The target is a bacterial hemerythrin domain-containing protein.

Target sequence: MGTAQDVVSFLKQQHQEVKALLATVASSNGKARADAFYELRRLLAVHETAEEEIVHPVARRELPDGEAVVEARLREENEAKKALAELEKLEVDSSEFTSKFETLAKDVLAHAEAEEREEFARLGPKIEPARLERMRKAVEVAEAIAPTRPHAGVESRVANLFAGPFASMVDRIRDTVSGKS

Starting minibinder sequence: MSLVERVYALAEKYEDNPRLEGELDALAIHLENGVDPEAERLARYIVRTGNLARGERELLRAVARRLRRRR

Structure prediction before any mutation:
Amino acid sequence: MGTAQDVVSFLKQQHQEVKALLATVASSNGKARADAFYELRRLLAVHETAEEEIVHPVARRELPDGEAVVEARLREENEAKKALAELEKLEVDSSEFTSKFETLAKDVLAHAEAEEREEFARLGPKIEPARLERMRKAVEVAEAIAPTRPHAGVESRVANLFAGPFASMVDRIRDTVSGKS
Amino acid sequence: MSLVERVYALAEKYEDNPRLEGELDALAIHLENGVDPEAERLARYIVRTGNLARGERELLRAVARRLRRRR
């Protein structure tokens, strides 16, 4: 029973991992802060990509106010991506990093709470358990192949060509061909 | 059995290949939700890369055609 079986439990566990990383960045400096921030960026990138590809489309269709709920979450996710890109350019021990990170952390925590309250808690009861488990499996794959270096400019160009699930499949195909030349 | 149910059944067949299973689950989820242009691309990607049997590829090509028509 310690392993998440459905997509809601899986994503909520990742929210706990995000919260722990936010706290580590806030309470550390130097290499420890840089390492925690890198992991936070990686986790948020794959987490949000999988939500956008698998979960949000289902919630948009299944919830009576799904369009509004999902659009709010998508806006929050886009702002987080921008904030992460700005933070990545800063020295982790700088006062500017600390200030901008505090804003990001507040916004990410608020986003996770709203997502759990307004999307996940309402979606779980509406979806059959077997489908929630299948959604978890789809999310795990989406995360495994998602870009882990989400630079907005680069990802935007690639995403425009392959908007939707598994946008990074092109990168993996190119890497496979290059590696086997 | 509906196309969605057939794709889910195919995913179950490939449970020992978690990547292919997850891709097929994602495809079935998008098919259930209705039209998404990326779901058609996903179906064609799986046909190209999944090492599927001939009948299984034909199923996914039918799925791709269904997704195109529902735009």

All structures and binding outcomes here are predictions from modeled complexes, not measurements.

## Step 1: Gly22Ala

After Gly22Ala, the binder is predicted to bind far more loosely than the starting design, which serves as the template until a variant improves on it. Gly22, in the binder's second helix, only grazes target Lys137, Ala138 and Val141. With alanine there, the complex cannot be modeled reliably. The helices probably approach too closely to admit even a methyl group, and glycine stays.

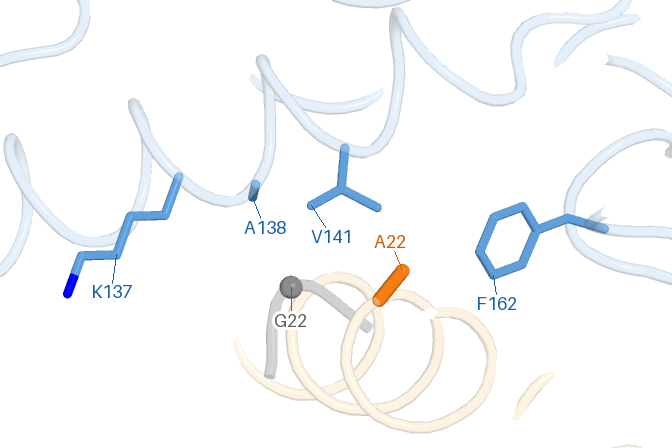
Gly22Ala with target Lys137, Ala138, Val141 and Phe162, showing the old residue in gray, the new side chain in orange and target residues in blue. These views use one predicted model apiece and draw its polar contacts as dashes; the text counts only contacts that most of the models share.

## Step 2: Glu32Asp

For the binder in complex with the target, Glu32Asp is predicted to be affinity-neutral. Glu32, in helix 2, lies against target Arg131 and forms a salt bridge with it; the shorter aspartate keeps only the bridge. The binder shifts, bringing its Tyr45 onto target Phe166, while its Glu12, Asn33 and Glu38 lose their packing against target Arg134, Val58 and Pro165, respectively. The charge pair appears to matter more than side-chain length. The template keeps glutamate.

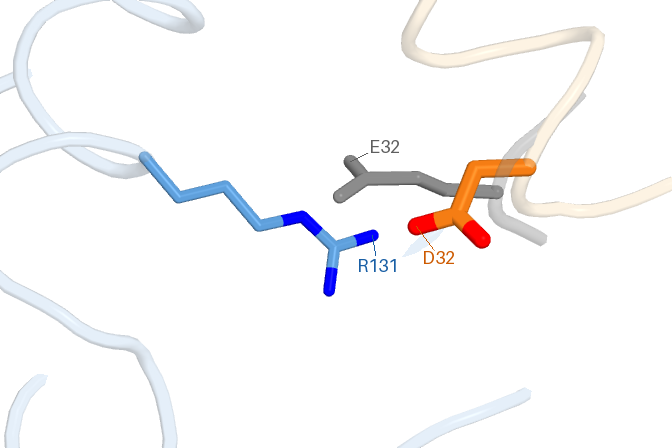
Glu32Asp beside target Arg131.

## Step 3: Ile29Glu

In the model, Ile29Glu seems to hurt binding severely. Ile29, in helix 2, rests against target Met135, whereas the glutamate variant finds no dependable placement. A carboxylate is costly to remove from water, and a methionine neighbor presumably offers little in return. Isoleucine is retained.

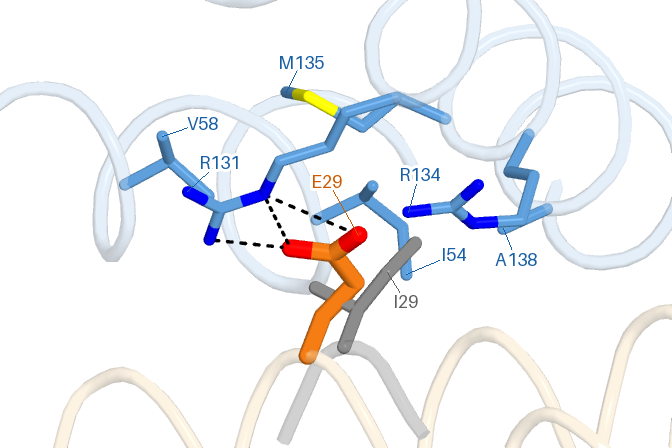
Ile29Glu among target Ile54, Val58, Arg131, Arg134, Met135 and Ala138.

## Step 4: Tyr45Ser

In the Tyr45Ser variant, predicted recognition of the target is poorer. Neither residue at this helix 3 position touches the target consistently, yet the binder shifts and its Glu38 comes away from target Pro165. Direct contacts do not explain the loss, although the ring may help position the helix. The template is unchanged.

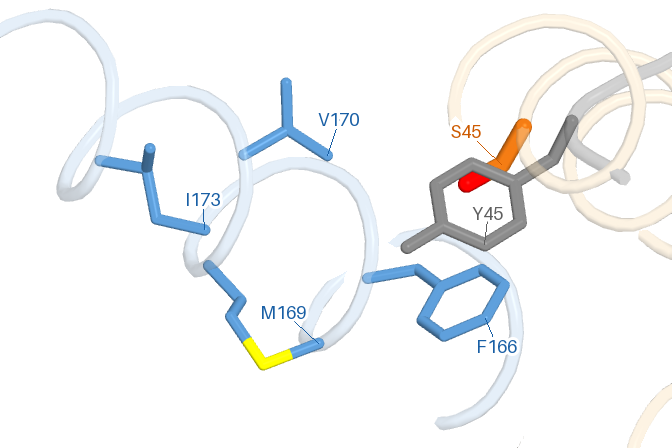
Tyr45Ser with target Phe166, Met169, Val170 and Ile173.

## Step 5: Glu32Pro

What Glu32Pro produces is much weaker predicted binding. The template's glutamate packs and pairs with target Arg131, but the proline variant has no well-defined bound position. Proline removes the charge that aspartate preserves and also lacks the backbone NH used in helical hydrogen bonding. Either defect could contribute, and the substitution is dropped.

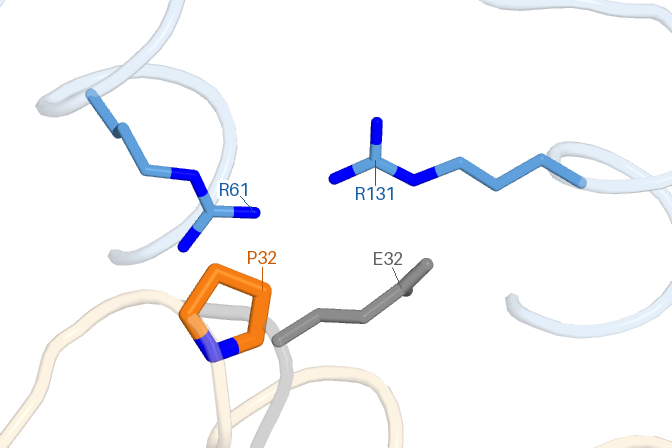
Glu32Pro with target Arg61 and Arg131.

## Step 6: Tyr8Trp

After Tyr8Trp, the binder is expected to bind more loosely. Tyr8, in helix 1, leans on target Arg134. Tryptophan keeps that contact, adds a backbone hydrogen bond with it and reaches target Arg131. However, the binder moves, and its Glu12 and Glu38 no longer pack against target Arg134 and Pro165, respectively. Accommodating the larger ring may cost more than the local contacts repay, so the template stands.

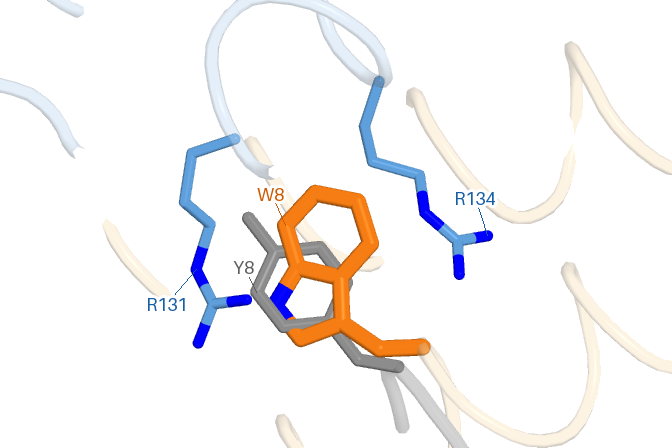
Tyr8Trp beside target Arg131 and Arg134.

## Step 7: Glu38Phe

In the modeled complex, Glu38Phe is an affinity-reducing change. Glu38, in helix 3, lies against Gly164 and Pro165 in a target loop. Phenylalanine instead meets target Leu161 and Phe166, and binder Glu12 loses its packing with target Arg134. The new hydrophobic contacts apparently fail to make up for what glutamate provides, and they are not carried forward.

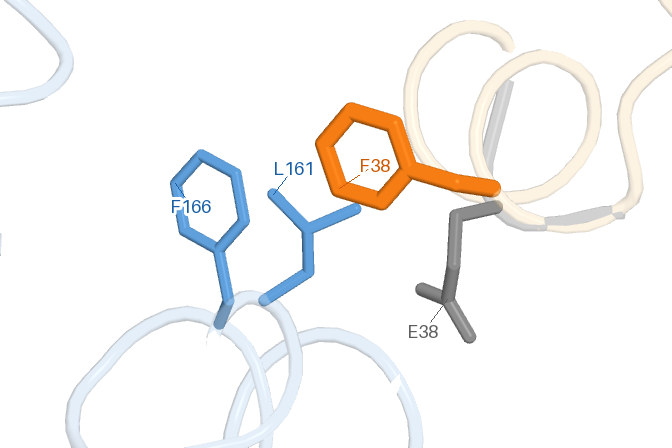
Glu38Phe with target Leu161 and Phe166, the old binder superimposed on the new pose.

## Step 8: Asp25Glu

Asp25Glu seems, by prediction, to hurt binding badly. Asp25, in helix 2, sits against target Arg134 and forms a salt bridge with it. Glutamate carries the same charge, yet yields no credible complex. An extra methylene may misplace the carboxylate or crowd the facing helix, so even a conservative substitution can be costly. Aspartate stays.

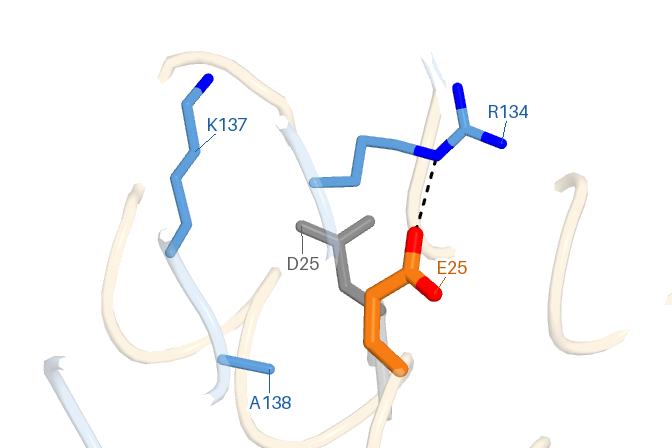
Asp25Glu with target Arg134, Lys137 and Ala138.

## Step 9: Gly22Leu

In the Gly22Leu variant, computed recognition of the target is far poorer. Glycine's light touch on target Lys137, Ala138 and Val141 gives way to an uncertain binding arrangement. Leucine might suit the alanine and valine chemically, but together with Gly22Ala this result suggests there is no room for a side chain. The template keeps glycine.

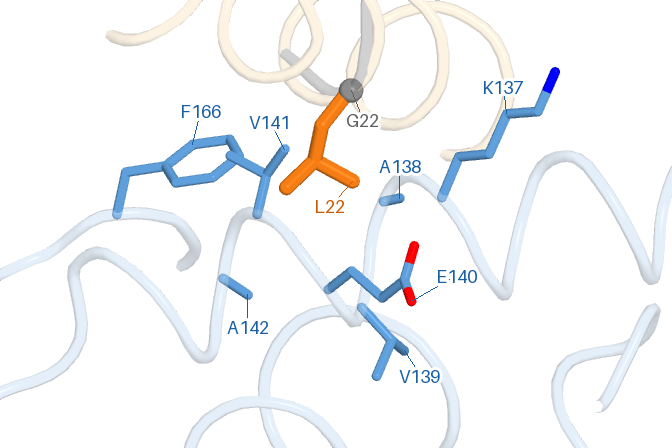
Gly22Leu superimposed on the template's pose, with target Lys137, Ala138, Val139, Glu140, Val141, Ala142 and Phe166.

## Step 10: Arg19Leu

What Arg19Leu produces, where the target is concerned, is far weaker modeled binding. Arg19, early in helix 2, only brushes target Val141 and Ile145, yet the leucine variant cannot be placed with confidence. Such faint contacts do not account for so large an effect. Arginine's reach or charge may matter, and it is retained.

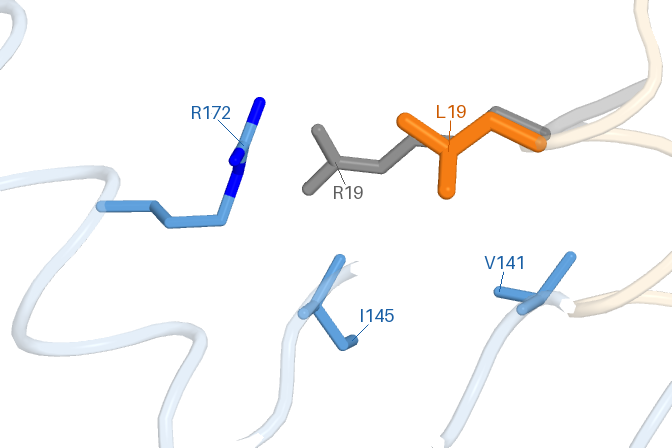
Arg19Leu superimposed on the template's pose, with target Val141, Ile145 and Arg172.

## Step 11: Tyr8Lys

After Tyr8Lys, the binder is predicted to bind tighter. Lysine packs against target Arg134 as tyrosine does, but puts a positive charge beside it, and binder Glu12 loses both its packing and its salt bridge with that arginine. These contacts do not explain the gain. Given the tryptophan result, a slim, flexible chain may simply fit better than a ring. This variant becomes the template.

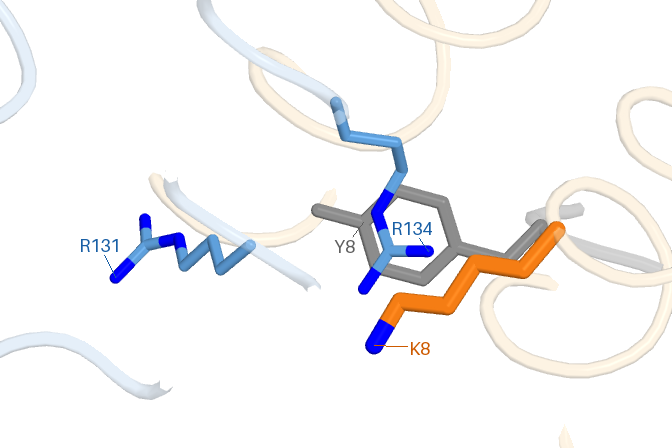
Tyr8Lys beside target Arg131 and Arg134.

## Step 12: His30Tyr

For the binder in complex with the target, His30Tyr is predicted to enhance affinity. His30, in helix 2, hydrogen-bonds to the backbone of target Glu53. Tyrosine preserves that bond and also lays its ring against target Phe166 and Met169. Binder Val35 and Glu38 gain packing with target Met169 and Ser168, respectively, and binder Ala26 regains its starting contact with target Phe166.

The benefit plausibly comes from serving a polar backbone group and a hydrophobic patch with the same side chain. Tyr30 joins Lys8 in the template.

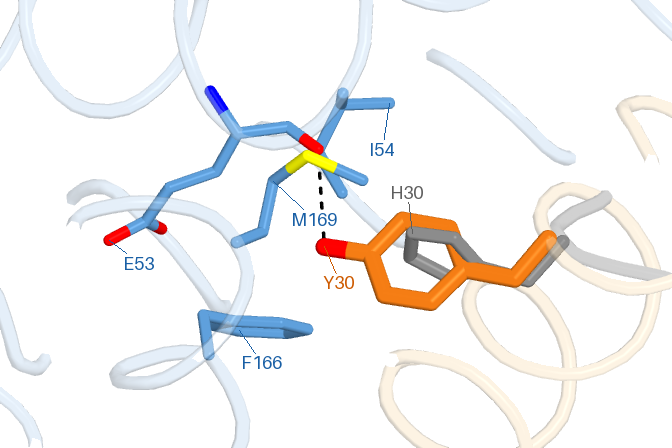
His30Tyr with target Glu53, Ile54, Phe166 and Met169.

## Step 13: Ile29Phe

As modeled, Ile29Phe seems to hurt binding greatly. Isoleucine's contact with target Met135 is replaced by no trustworthy interface. Since both glutamate and phenylalanine fare badly, the site probably selects for shape as well as nonpolar character, with a rigid ring too large to fit. Isoleucine remains.

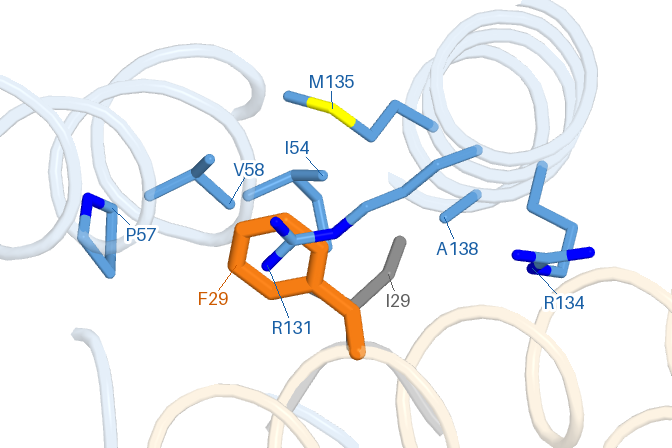
Ile29Phe superimposed on the template's pose, with target Ile54, Pro57, Val58, Arg131, Arg134, Met135 and Ala138.

## Step 14: Ala26Met

In the Ala26Met variant, recognition of the target is expected to be poorer. Ala26, in helix 2, touches target Phe166; methionine extends instead to target Ile54, Val141 and Ala142. The binder shifts and its Leu42 meets target Leu161, but its Tyr30 and Val35 leave target Met169, and its Glu38 leaves target Ser168. The longer side chain seems to win its own contacts at its neighbors' expense, so alanine stays.

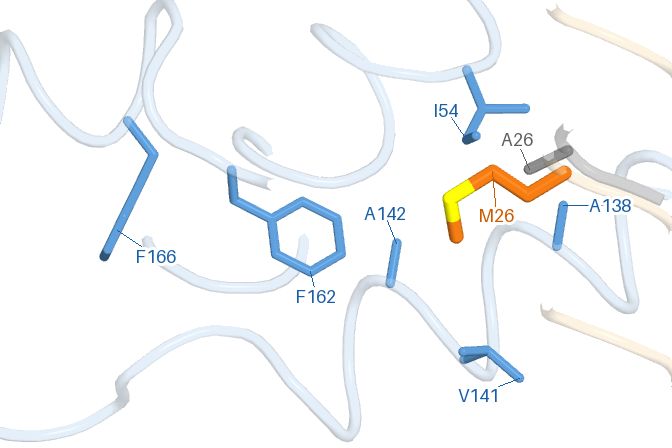
Ala26Met among target Ile54, Ala138, Val141, Ala142, Phe162 and Phe166.

## Step 15: Glu32Trp

What Glu32Trp yields is much weaker computed binding. In the current template, Glu32 has a backbone hydrogen bond with target Arg61 in addition to its packing and salt bridge with target Arg131. With tryptophan, no reliable complex emerges. An indole can stack on arginine, but of the replacements tried here only aspartate is tolerated, which points to a need for negative charge. Glutamate is kept.

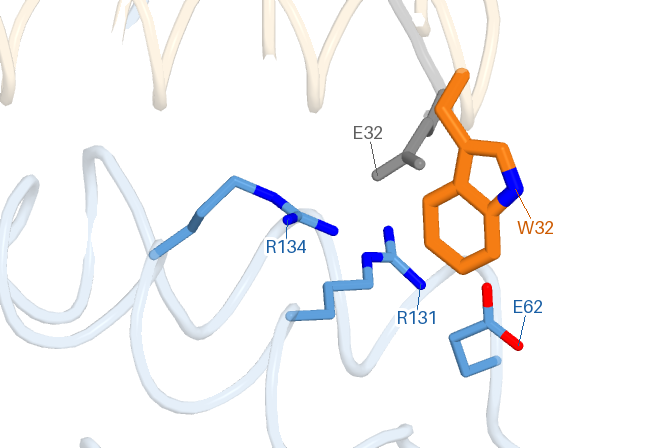
Glu32Trp superimposed on the template's pose, with target Glu62, Arg131 and Arg134.

## Step 16: Val35Tyr

After Val35Tyr, the binder is expected to bind tighter. Val35, in the loop between helices 2 and 3, contacts target Met169. Tyrosine keeps this contact, extends to target Pro57, Arg61 and Arg172, and hydrogen-bonds to the backbone of that proline. Elsewhere, binder Arg19 settles against target Ile145 and binder Asn33 gains a hydrogen bond to target Glu62, while binder Arg41 loses its packing with target Ser168.

The loop probably has room for a ring that spans separate target helices, which valine is too short to do. Tyr35 enters the template.

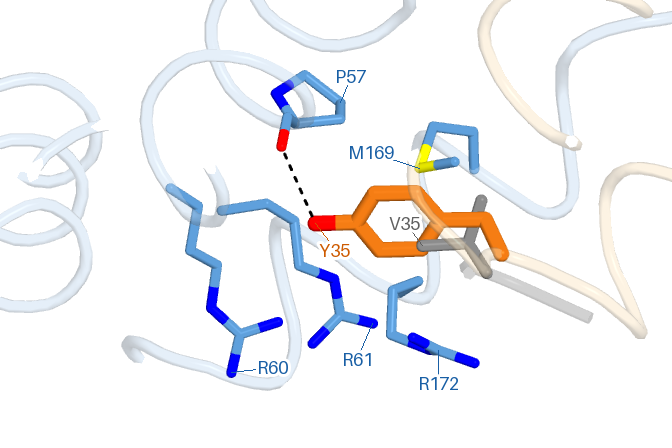
Val35Tyr with target Pro57, Arg60, Arg61, Met169 and Arg172.

## Step 17: Glu38Ile

In the modeled complex, Glu38Ile is a strongly affinity-reducing change. Binder Glu38 now lies against target Ser168, Met169 and Arg172 and forms a salt bridge with the arginine. Isoleucine cannot supply that charge, and the variant's placement becomes uncertain. Together with Glu38Phe, this suggests that a flexible acidic residue suits the position better than a hydrophobic one. The template is unchanged.

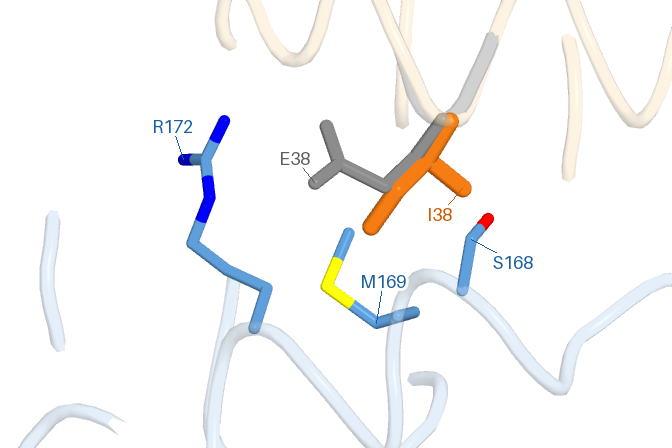
Glu38Ile superimposed on the template's pose, with target Ser168, Met169 and Arg172.

## Step 18: Tyr30Asp

By prediction, Tyr30Asp seems to hurt binding severely. Tyr30 links the backbone of target Glu53 with target Phe166 and Met169, whereas the aspartate variant has no convincing bound arrangement. A short carboxylate lacks both the ring and the hydrogen-bond donor that histidine and tyrosine share, and target Glu53 may repel it. Tyrosine stays.

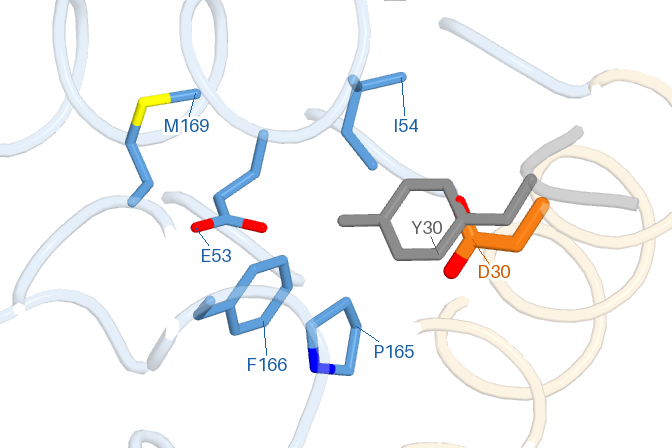
Tyr30Asp with target Glu53, Ile54, Pro165, Phe166 and Met169.

## What the target asks of a binder

The best design overall is Tyr8Lys + His30Tyr + Val35Tyr. It is predicted to bind far better than the starting design, and its interface is modeled with confidence.

Final sequence: MSLVERVKALAEKYEDNPRLEGELDALAIYLENGYDPEAERLARYIVRTGNLARGERELLRAVARRLRRRR

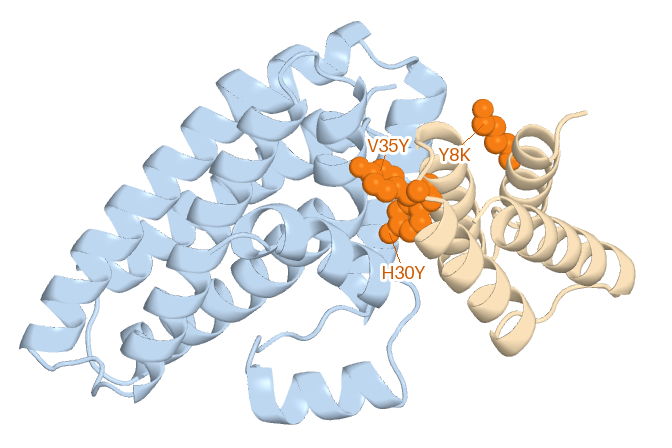
The whole final complex, with the target in pale blue, the binder in pale orange and the side chains of Tyr8Lys + His30Tyr + Val35Tyr as orange spheres.

The predictions favor a closely fitted second helix. Along it, the binder does best with glycine at 22, a short acid at 25 against target Arg134, alanine at 26 against target Phe166, and isoleucine at 29 against target Met135. Position 32 accepts either acid opposite target Arg131, and position 19 prefers arginine to leucine. Binder Glu21, Asn33 and Leu42 also contact the target, but their preferences are untested.

Added bulk is favored at binder positions 30 and 35, where each tyrosine combines a hydrogen bond to the target backbone with packing around target Met169. The models also prefer binder Glu38 opposite target Arg172, binder Tyr45, which ends up against target Pro165, and lysine over an aromatic ring at position 8, for reasons the contacts leave unclear.

The predictions argue against enlarging binder positions 22, 25, 26 or 29, placing an acid at 29 or 30, and exchanging the acids at 32 or 38 for nonpolar residues. They favor larger side chains only where the new contacts come without shifting the binder on the target.